Engineer: The target is a FeoA-like domain protein, from a family involved in bacterial ferrous iron uptake.

Target sequence: MKLEDMKCGDTATVVTVSGSGQLRKRVLDLGLTRGTEVKMIRIAPLGDPVEIELRGYRLTVRKTEASVIELENLVSASDRTESGEAAL

Starting antibody Fv: VH: QVQLVQSGAEVKKPGASVKVSCKGSGYTFTEHDIHWVRQAPGQRLEWIGEIDTNYGETYYNQKFKGRVTLTVDISASTAYMELSSLRSEDTAVYYCARDGIFDGIRIPFVVWGQGTLVTVSS VL: DVVMTQSPLSLPVTPGEPASISCRSSQSLLAVGSFHLLNWYLQKPGQSPQLLIYGASNRASGVPDRFSGSGSGTDFTLKISRVEAEDVGVYYCMQARARPPTFGQGTKVEIK

Here is the predicted structure of the unmutated complex.
């Protein structure tokens, strides 16, 4: 699945960045490399841009960037029951 | 004009609870998170926690384990901090603060409320 | 938690003279590219803190250009090129690279 498919509160892990050229370089320079954990924080009303949390900070990504980031281990917000976090 | 306006000063006895409000205006409340910070006399600023105003998701400083609850009322554009089991060491000015976004990066503590003095005395 | 250490803790200055405040973190504050999640705040007497510098070196809106920030990694500096009477107060560095965000001890700048 891809970053653009996440709902707010979902967490997942980056597997790979597809595409080529400047788009791929820009995405990797943002720190979205293999094994990076990401959390979807906000999605703008038109689905672009989105805001994610990674490595302790939050940044916005455009939909074109989100479409090339492949993920694994998706955990939806409704499935989380960890101490100190809301289940809802 | 972006503003955060907090509720007034409180005097409490040890063991009581206090609930401080923080009303945001001049911006879209759900686009920005609210942080809470306190400053005891002569001490550095200390982060209490944050609440994602969009979903009510909370993150707490472990130093306040089990004593703090952050909530929001989106319809009133208001965040709340409740601190229970008060001790004299909790005497401080309590601030709410809003984040901002600069070049796509979210930065906390950009806009501050005026502060709420909470005094805990026997 | 990331420990933020400021020096000096007290800084008496003569108006018109430069001032410099050091901030050191117990770990790197680098986030993305060359951007560091390090901010500086001024708390004037009786007021809430106000943002001066974000991202180590970027002045917040309305902050005079006599204020400048620099540094990278774990070592950061706030400079005031010519101190004015309105600059008195306590200056704090703050890191937001890791939760919990943490502040330095503060540097009290006062006119001597």
């Amino acid at each position: 699945m891809k970053l653009e498919d996440m709902k707010c509160g979902d967490t997942a892990t980056v597997v790979t960045v597809s595409g080529s050229g400047q788009l791929r370089k820009r995405v990797l320079d943002l720190g979205l490399t293999r094994g990076t954990e990401v959390k979807m924080i906000r999605i703008a009303p038109l689905g672009d841009p989105v805001e994610i949390e990674l490595r302790g900070y939050r940044l916005t990504v455009r939909k074109t960037e989100a479409s090339v980031i492949e993920l694994e281990n998706l955990v939806s917000a409704s499935d989380r029951t960890e101490s100190g976090e809301a289940a809802l | 004009q972006v503003q955060l306006v907090q509720s007034g000063a409180e005097v409490k006895k040890p063991g009581a609870s206090v609930k401080v409000s923080c009303k945001g205006s001049g911006y879209t409340f759900t686009e920005h998170d609210i942080h809470w910070v306190r400053q005891a006399p002569g001490q550095r600023l200390e982060w209490i926690g944050e609440i994602d105003t969009n979903y009510g998701e909370t993150y707490y400083n472990q130093k306040f384990k089990g004593r703090v609850t952050l909530t929001v009322d989106i319809s009133a554009s208001t965040a709340y901090m409740e601190l229970s089991s008060l001790r004299s060491e909790d005497t401080a000015v309590y601030y709410c603060a809003r984040d901002g976004i600069f070049d796509g990066i979210r930065i906390p503590f950009v806009v501050w409320g005026q502060g709420t003095l909470v005094t805990v005395s026997s | 938690d990331v420990v933020m250490t400021q020096s000096p803790l007290s800084l008496p200055v003569t108006p018109g003279e430069p001032a410099s405040i050091s901030c050191r973190s117990s770990q790197s504050l680098l986030a993305v590219g060359s951007f560091h999640l390090l901010n500086w705040y001024l708390q004037k007497p009786g007021q809430s803190p106000q943002l001066l510098i974000y991202g180590a070196s970027n002045r917040a809106s309305g902050v005079p250009d006599r204020f400048s920030g620099s540094g990278s990694g774990t070592d950061f500096t706030l400079k005031i090129s010519r101190v004015e009477a309105e600059d008195v107060g306590v200056y704090y560095c703050m890191q937001a690279r890791a939760r919990p965000p943490t502040f330095g001890q503060g540097t009290k700048v006062e006119i001597k």

Where does the antibody sit?

Analyst: Across several strands and neighbouring loops and helices. Structures and outcomes alike are model predictions, so experiments might show something different. Antibody residues are marked HC (heavy chain) or LC (light chain), and unmarked residues are the target's. Numbering is sequential along each chain.

Engineer: HC His32, in CDR-H1, grazes Arg42. How should HC H32Y rank against the start?

Analyst: Below it, by prediction. The variant has no reliable pose, so the cause is unclear.

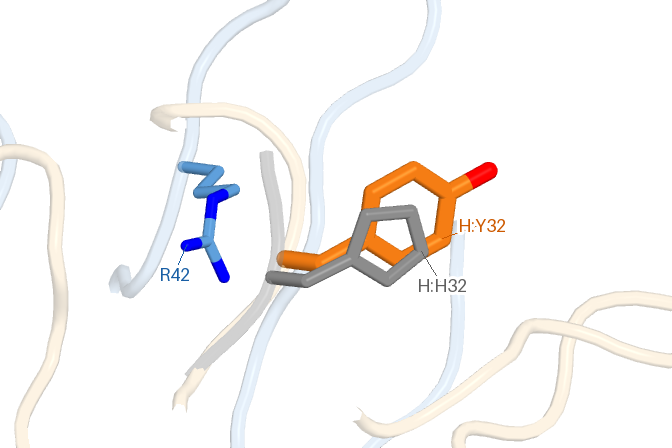
HC H32Y near Arg42, with the old side chain gray, the new one orange and target residues blue. These views use one predicted model apiece and draw its polar contacts as dashes; the text goes by what most predictions agree on, which may be fewer bonds.

Engineer: LC Arg97, in CDR-L3, hydrogen-bonds to Arg55's backbone and lies against Tyr57 and the like-charged Arg55. True or false: LC R97H changes binding very little.

Analyst: False; predicted binding deteriorates sharply. No dependable pose emerges, but histidine may lack the reach for those contacts.

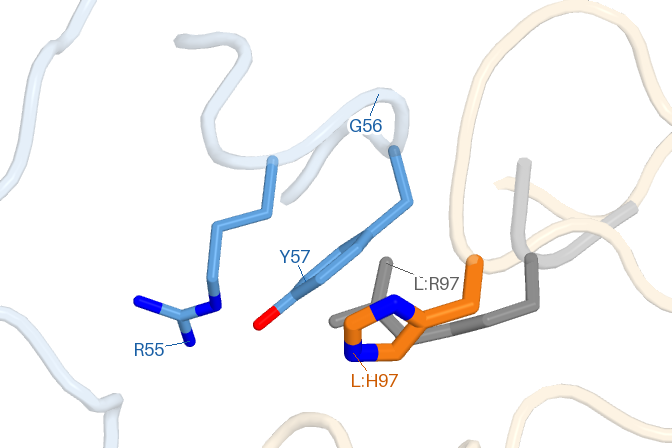
LC R97H beside Arg55, Gly56 and Tyr57.

Engineer: LC Ala31, in CDR-L1, rests on Tyr57 and hydrogen-bonds to it through its own backbone. Does LC A31L make the binder less effective?

Analyst: Yes, far less in the model. Its placement is uncertain, though leucine plausibly crowds a snug spot.

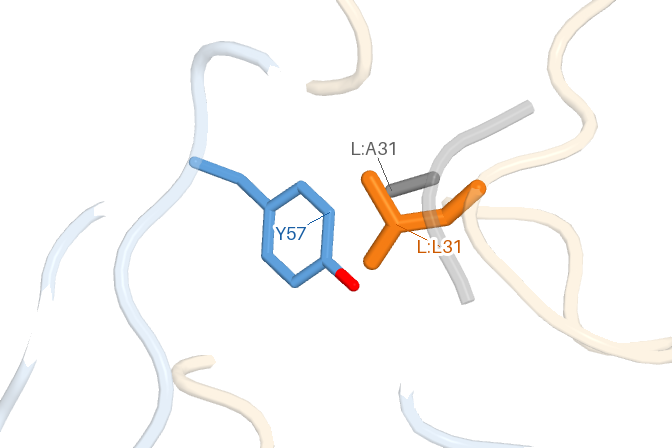
LC A31L beside Tyr57.

Engineer: HC Gly104, in CDR-H3, shares a backbone-to-backbone hydrogen bond with Thr60. Would HC G104R hurt binding?

Analyst: No, it's predicted to help, and it becomes the running best. Arginine keeps that bond, adds another to Thr60's backbone, leans on Leu30 and forms a salt bridge with Glu65. These gains probably outweigh repulsion from nearby Arg26. Meanwhile, HC Asp52 switches its salt bridge from Arg58 to Arg42.

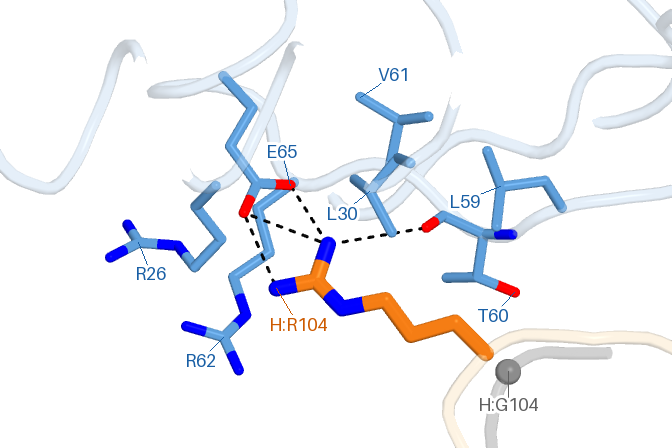
HC G104R among Arg26, Leu30, Thr60 and Glu65.

Engineer: HC Asn54, in CDR-H2, has no steady contact, while HC Arg104 holds Leu30, Thr60 and Glu65. Verdict on HC N54T + HC R104N?

Analyst: Strongly detrimental, as modelled. HC Thr54 only brushes Arg42. HC Asn104 bonds to Thr60 but gives up Leu30 and Glu65, the likelier cause, although the swaps aren't separated.

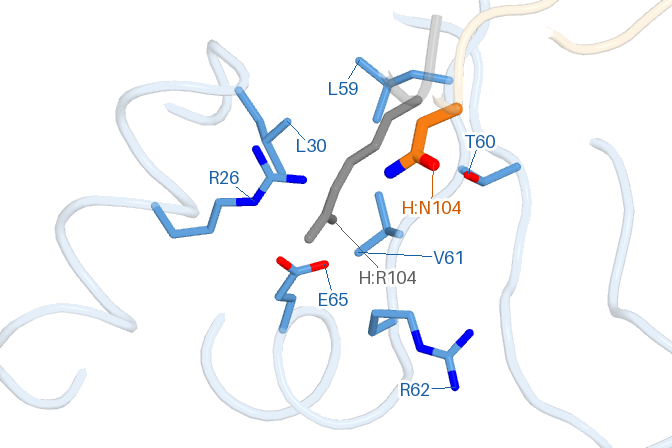
HC R104N among Leu30, Thr60 and Glu65.

Engineer: In the running best, LC Arg97 lies against Arg55 and bonds to its backbone. How should LC R97H rank on this background?

Analyst: Below the running best, by prediction. Histidine merely skims Arg55, Gly56 and Tyr57, which suggests the lost backbone bond and packing matter.

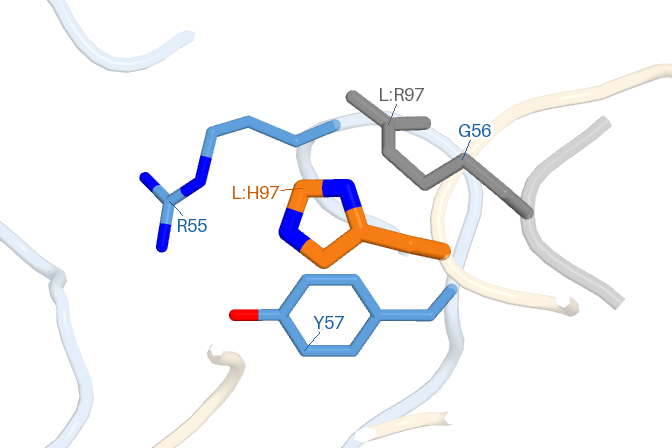
LC R97H near Arg55, Gly56 and Tyr57.

Engineer: The backbone of HC Thr30, in CDR-H1, bonds to Arg42, and HC Ile105, in CDR-H3, grazes Arg58 and Leu59. True or false: HC T30D + HC I105Y changes little.

Analyst: False; computed binding deteriorates. HC Asp30 keeps the bond, HC Tyr105 settles against Tyr57 and Leu59, and HC Asp52 moves from Arg42 back to Arg58. These contacts don't explain the loss.

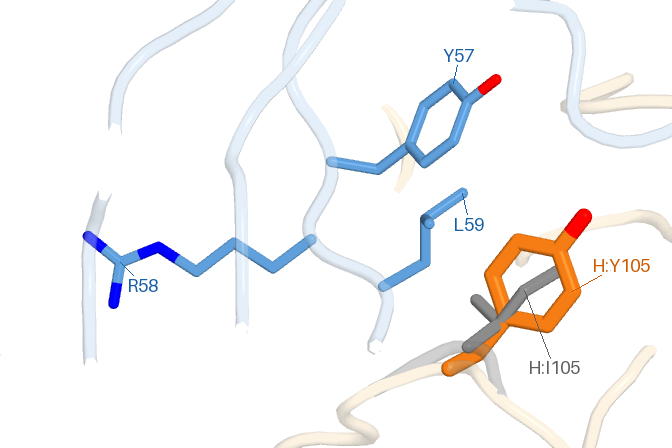
HC I105Y beside Tyr57, Arg58 and Leu59.

Engineer: HC Arg104 pairs with Glu65, while LC Phe35, in CDR-L1, has no lasting contact. Does HC R104Q + LC F35I make the binder less effective?

Analyst: Yes, that's the prediction. Glutamine retains Leu30 and Thr60 and hydrogen-bonds to Arg26 and Glu65, but neutral bonds may not replace the salt bridge. LC Ile35 has no steady partner either, yet could contribute indirectly.

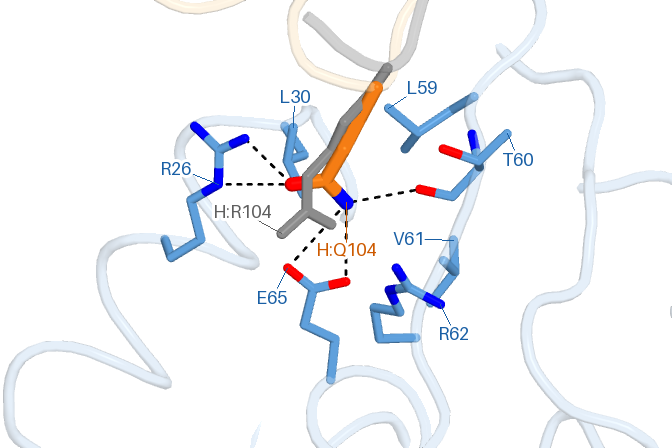
HC R104Q among Arg26, Leu30, Thr60 and Glu65.

Engineer: HC Asp33, in CDR-H1, forms salt bridges with Arg42 and Arg58. Would HC D33E hurt?

Analyst: No real effect is expected, and the swap isn't kept. Glutamate bridges only to Arg58, but preserving negative charge near these arginines may be enough.

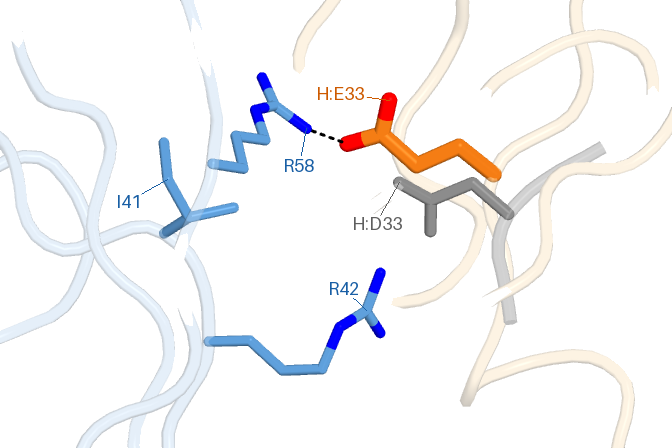
HC D33E beside Ile41, Arg42 and Arg58.

Engineer: LC Arg99, in CDR-L3, forms a salt bridge with Glu53, close to Arg58. Verdict on LC R99E?

Analyst: Severely detrimental in the model, with no trustworthy pose. Reversing the charge probably turns attraction to Glu53 into repulsion.

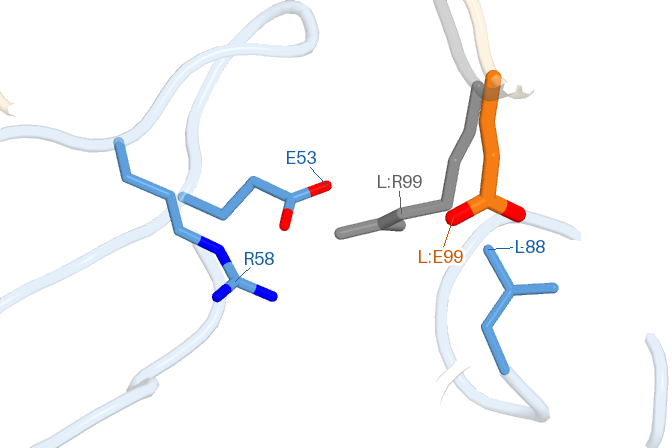
LC R99E laid onto the earlier design's pose, near Glu53, Arg58 and Leu88.

Engineer: HC Ile101, in CDR-H3, brushes Thr60, and LC Gly33, in CDR-L1, touches nothing consistently. How should HC I101V + LC G33L rank?

Analyst: Above the running best, by prediction, so both carry forward. HC Val101 lightly touches Glu51 and Thr60, while LC Leu33 rests against Asp29. That added packing may be the benefit, but neither swap is tested alone.

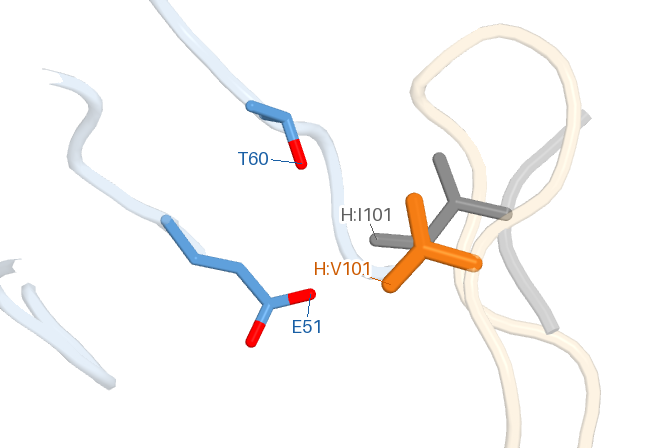
HC I101V near Glu51 and Thr60.

Engineer: LC Ala31 sits against Tyr57, and LC Val32 against Leu30 and Tyr57. True or false: LC A31Q + LC V32F changes little.

Analyst: False; predicted binding falls steeply, and the pose is unresolved. As with LC A31L, extra bulk beside Tyr57 seems poorly tolerated, though either swap could be responsible.

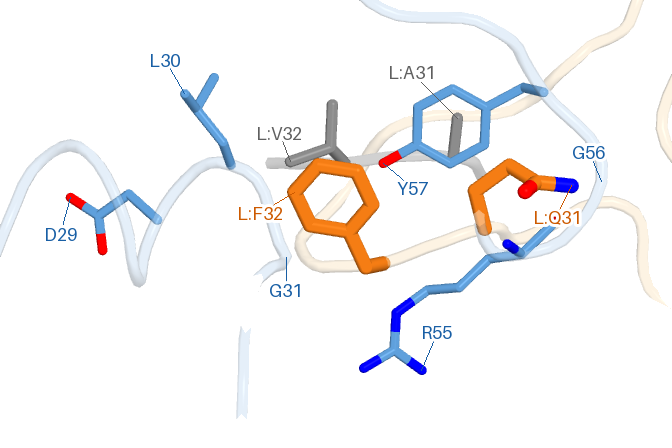
LC A31Q + LC V32F near Leu30, Arg55 and Tyr57.

Engineer: HC Asp52, in CDR-H2, has a salt bridge with Arg42. Does HC D52T make the binder less effective?

Analyst: No, more effective as modelled, and it becomes the running best. Threonine hardly reaches Arg58, and LC Arg97 leaves Tyr57. However, HC Thr53 now hydrogen-bonds to Arg42, HC Asn54 lies against Arg42, and HC Tyr55 meets Ile41. A better fit of the whole loop apparently repays the lost bridge.

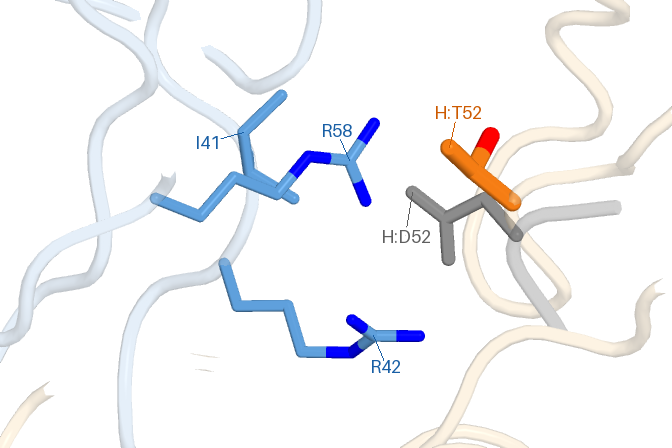
HC D52T beside Ile41, Arg42 and Arg58.

Engineer: HC Asp33 pairs with Arg42 and Arg58, and HC Arg104 with Glu65. Would HC D33Q + HC R104E hurt?

Analyst: Yes, it's predicted to hurt. HC Gln33 manages only a hydrogen bond to Arg58. HC Glu104 gains a bridge to Arg26 but loses Leu30 and faces the like-charged Glu65. CDR-H2 contacts with Arg42 and HC Arg106's packing against Glu51 also go. Poorer charge matching at either position could explain it.

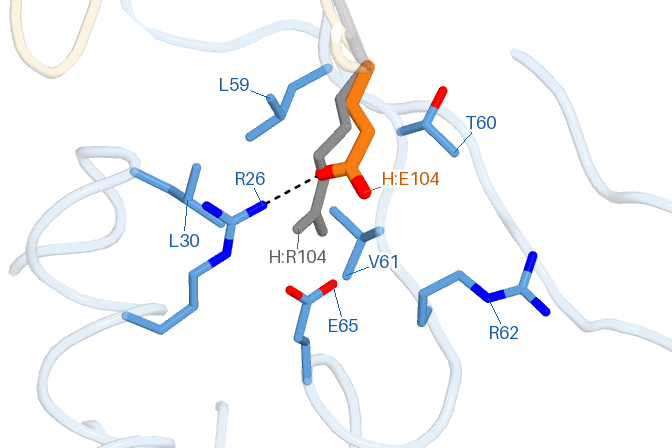
HC R104E among Arg26, Leu30, Thr60 and Glu65.

Engineer: HC Thr53 hydrogen-bonds to Arg42. Verdict on HC T53Y?

Analyst: Detrimental, by prediction. Tyrosine only grazes Arg42, which also loses HC Asn54 and its bonds to the backbones of HC Thr30 and HC Glu31. The ring probably disrupts that network, outweighing new contacts elsewhere with Arg55, Tyr57 and Arg58.

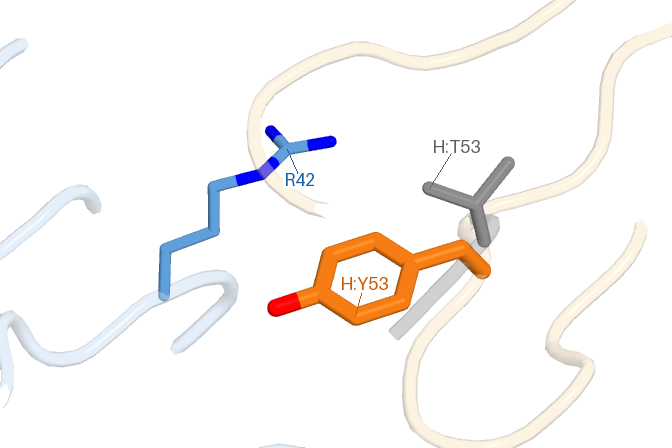
HC T53Y beside Arg42.

Engineer: LC Ala96, in CDR-L3, scarcely reaches Gly56. How should LC A96T rank?

Analyst: Below the running best, as computed. Threonine's contact is equally faint. Other residues gain packing along Arg55 to Tyr57, while HC Arg104 loses Leu30, so the contacts offer no clear explanation.

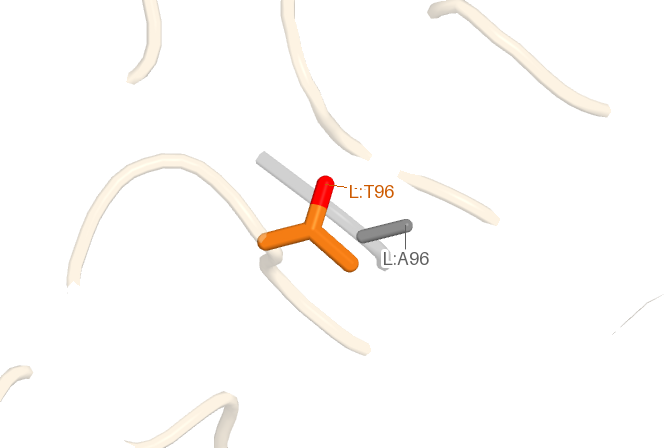
LC A96T, with no target residue close enough to draw.

Engineer: HC Asn54 bonds to Ile41's backbone and lies against Arg42, while LC Leu33 rests on Asp29. True or false: HC N54F + LC L33Y changes little.

Analyst: False; modelled binding deteriorates. HC Phe54 contacts Cys8 and Arg42, and LC Tyr33 covers Asp29 and Leu30. But the Ile41 bond disappears, as do Arg42's bonds to HC Glu31 and HC Thr53, and HC Tyr55 leaves Gly9. Aromatic packing seemingly fails to compensate, though each swap's share is unknown.

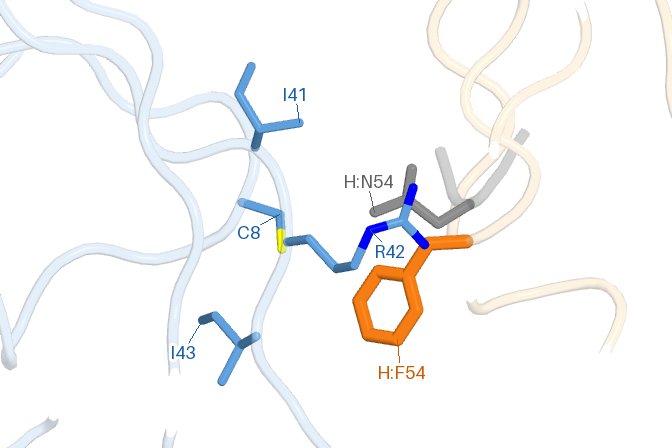
HC N54F among Cys8, Ile41, Arg42 and Ile43.

Engineer: Which design is best overall?

Analyst: The one carrying HC D52T + HC I101V + HC G104R + LC G33L, predicted to bind far better than the start.

Its sequence: VH: QVQLVQSGAEVKKPGASVKVSCKGSGYTFTEHDIHWVRQAPGQRLEWIGEITTNYGETYYNQKFKGRVTLTVDISASTAYMELSSLRSEDTAVYYCARDGVFDRIRIPFVVWGQGTLVTVSS VL: DVVMTQSPLSLPVTPGEPASISCRSSQSLLAVLSFHLLNWYLQKPGQSPQLLIYGASNRASGVPDRFSGSGSGTDFTLKISRVEAEDVGVYYCMQARARPPTFGQGTKVEIK

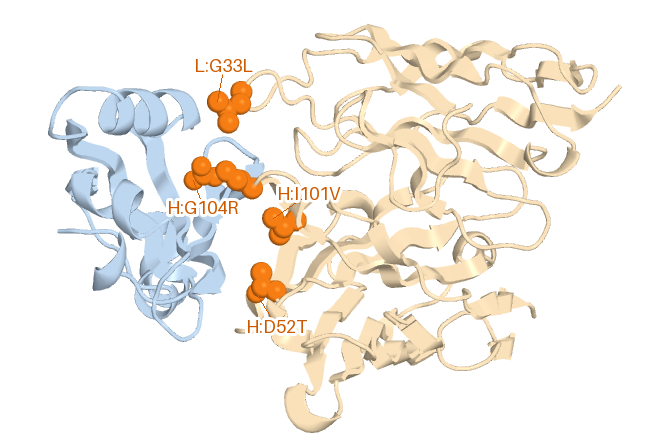
The whole final complex, target pale blue and binder pale orange, with side chains that differ from the start as orange spheres.

Engineer: So what does this target want from a binder?

Analyst: The predictions favor matching charges patch by patch. Acidic HC Asp33 meets Arg42 and Arg58, HC Glu50 meets Arg58, and HC Glu57 meets Lys39 and Arg80. Basic HC Arg104, HC Arg106 and LC Arg99 meet Glu65, Glu51 and Glu53 respectively, while the CDR-H3 backbone pairs with the strand at Arg58 and Thr60. Of these, HC Glu50, HC Glu57 and HC Arg106 are supported by contacts alone.

They also favor compact polar side chains at HC 52 to 54, around Arg42, and small hydrophobic ones at LC 31 and 32, against Tyr57. LC 97 appears to need arginine's reach to Arg55's backbone. Avoid reversing charges in the salt bridges, adding bulk beside Tyr57, or trading the hydrogen bonds around Arg42 for aromatic rings.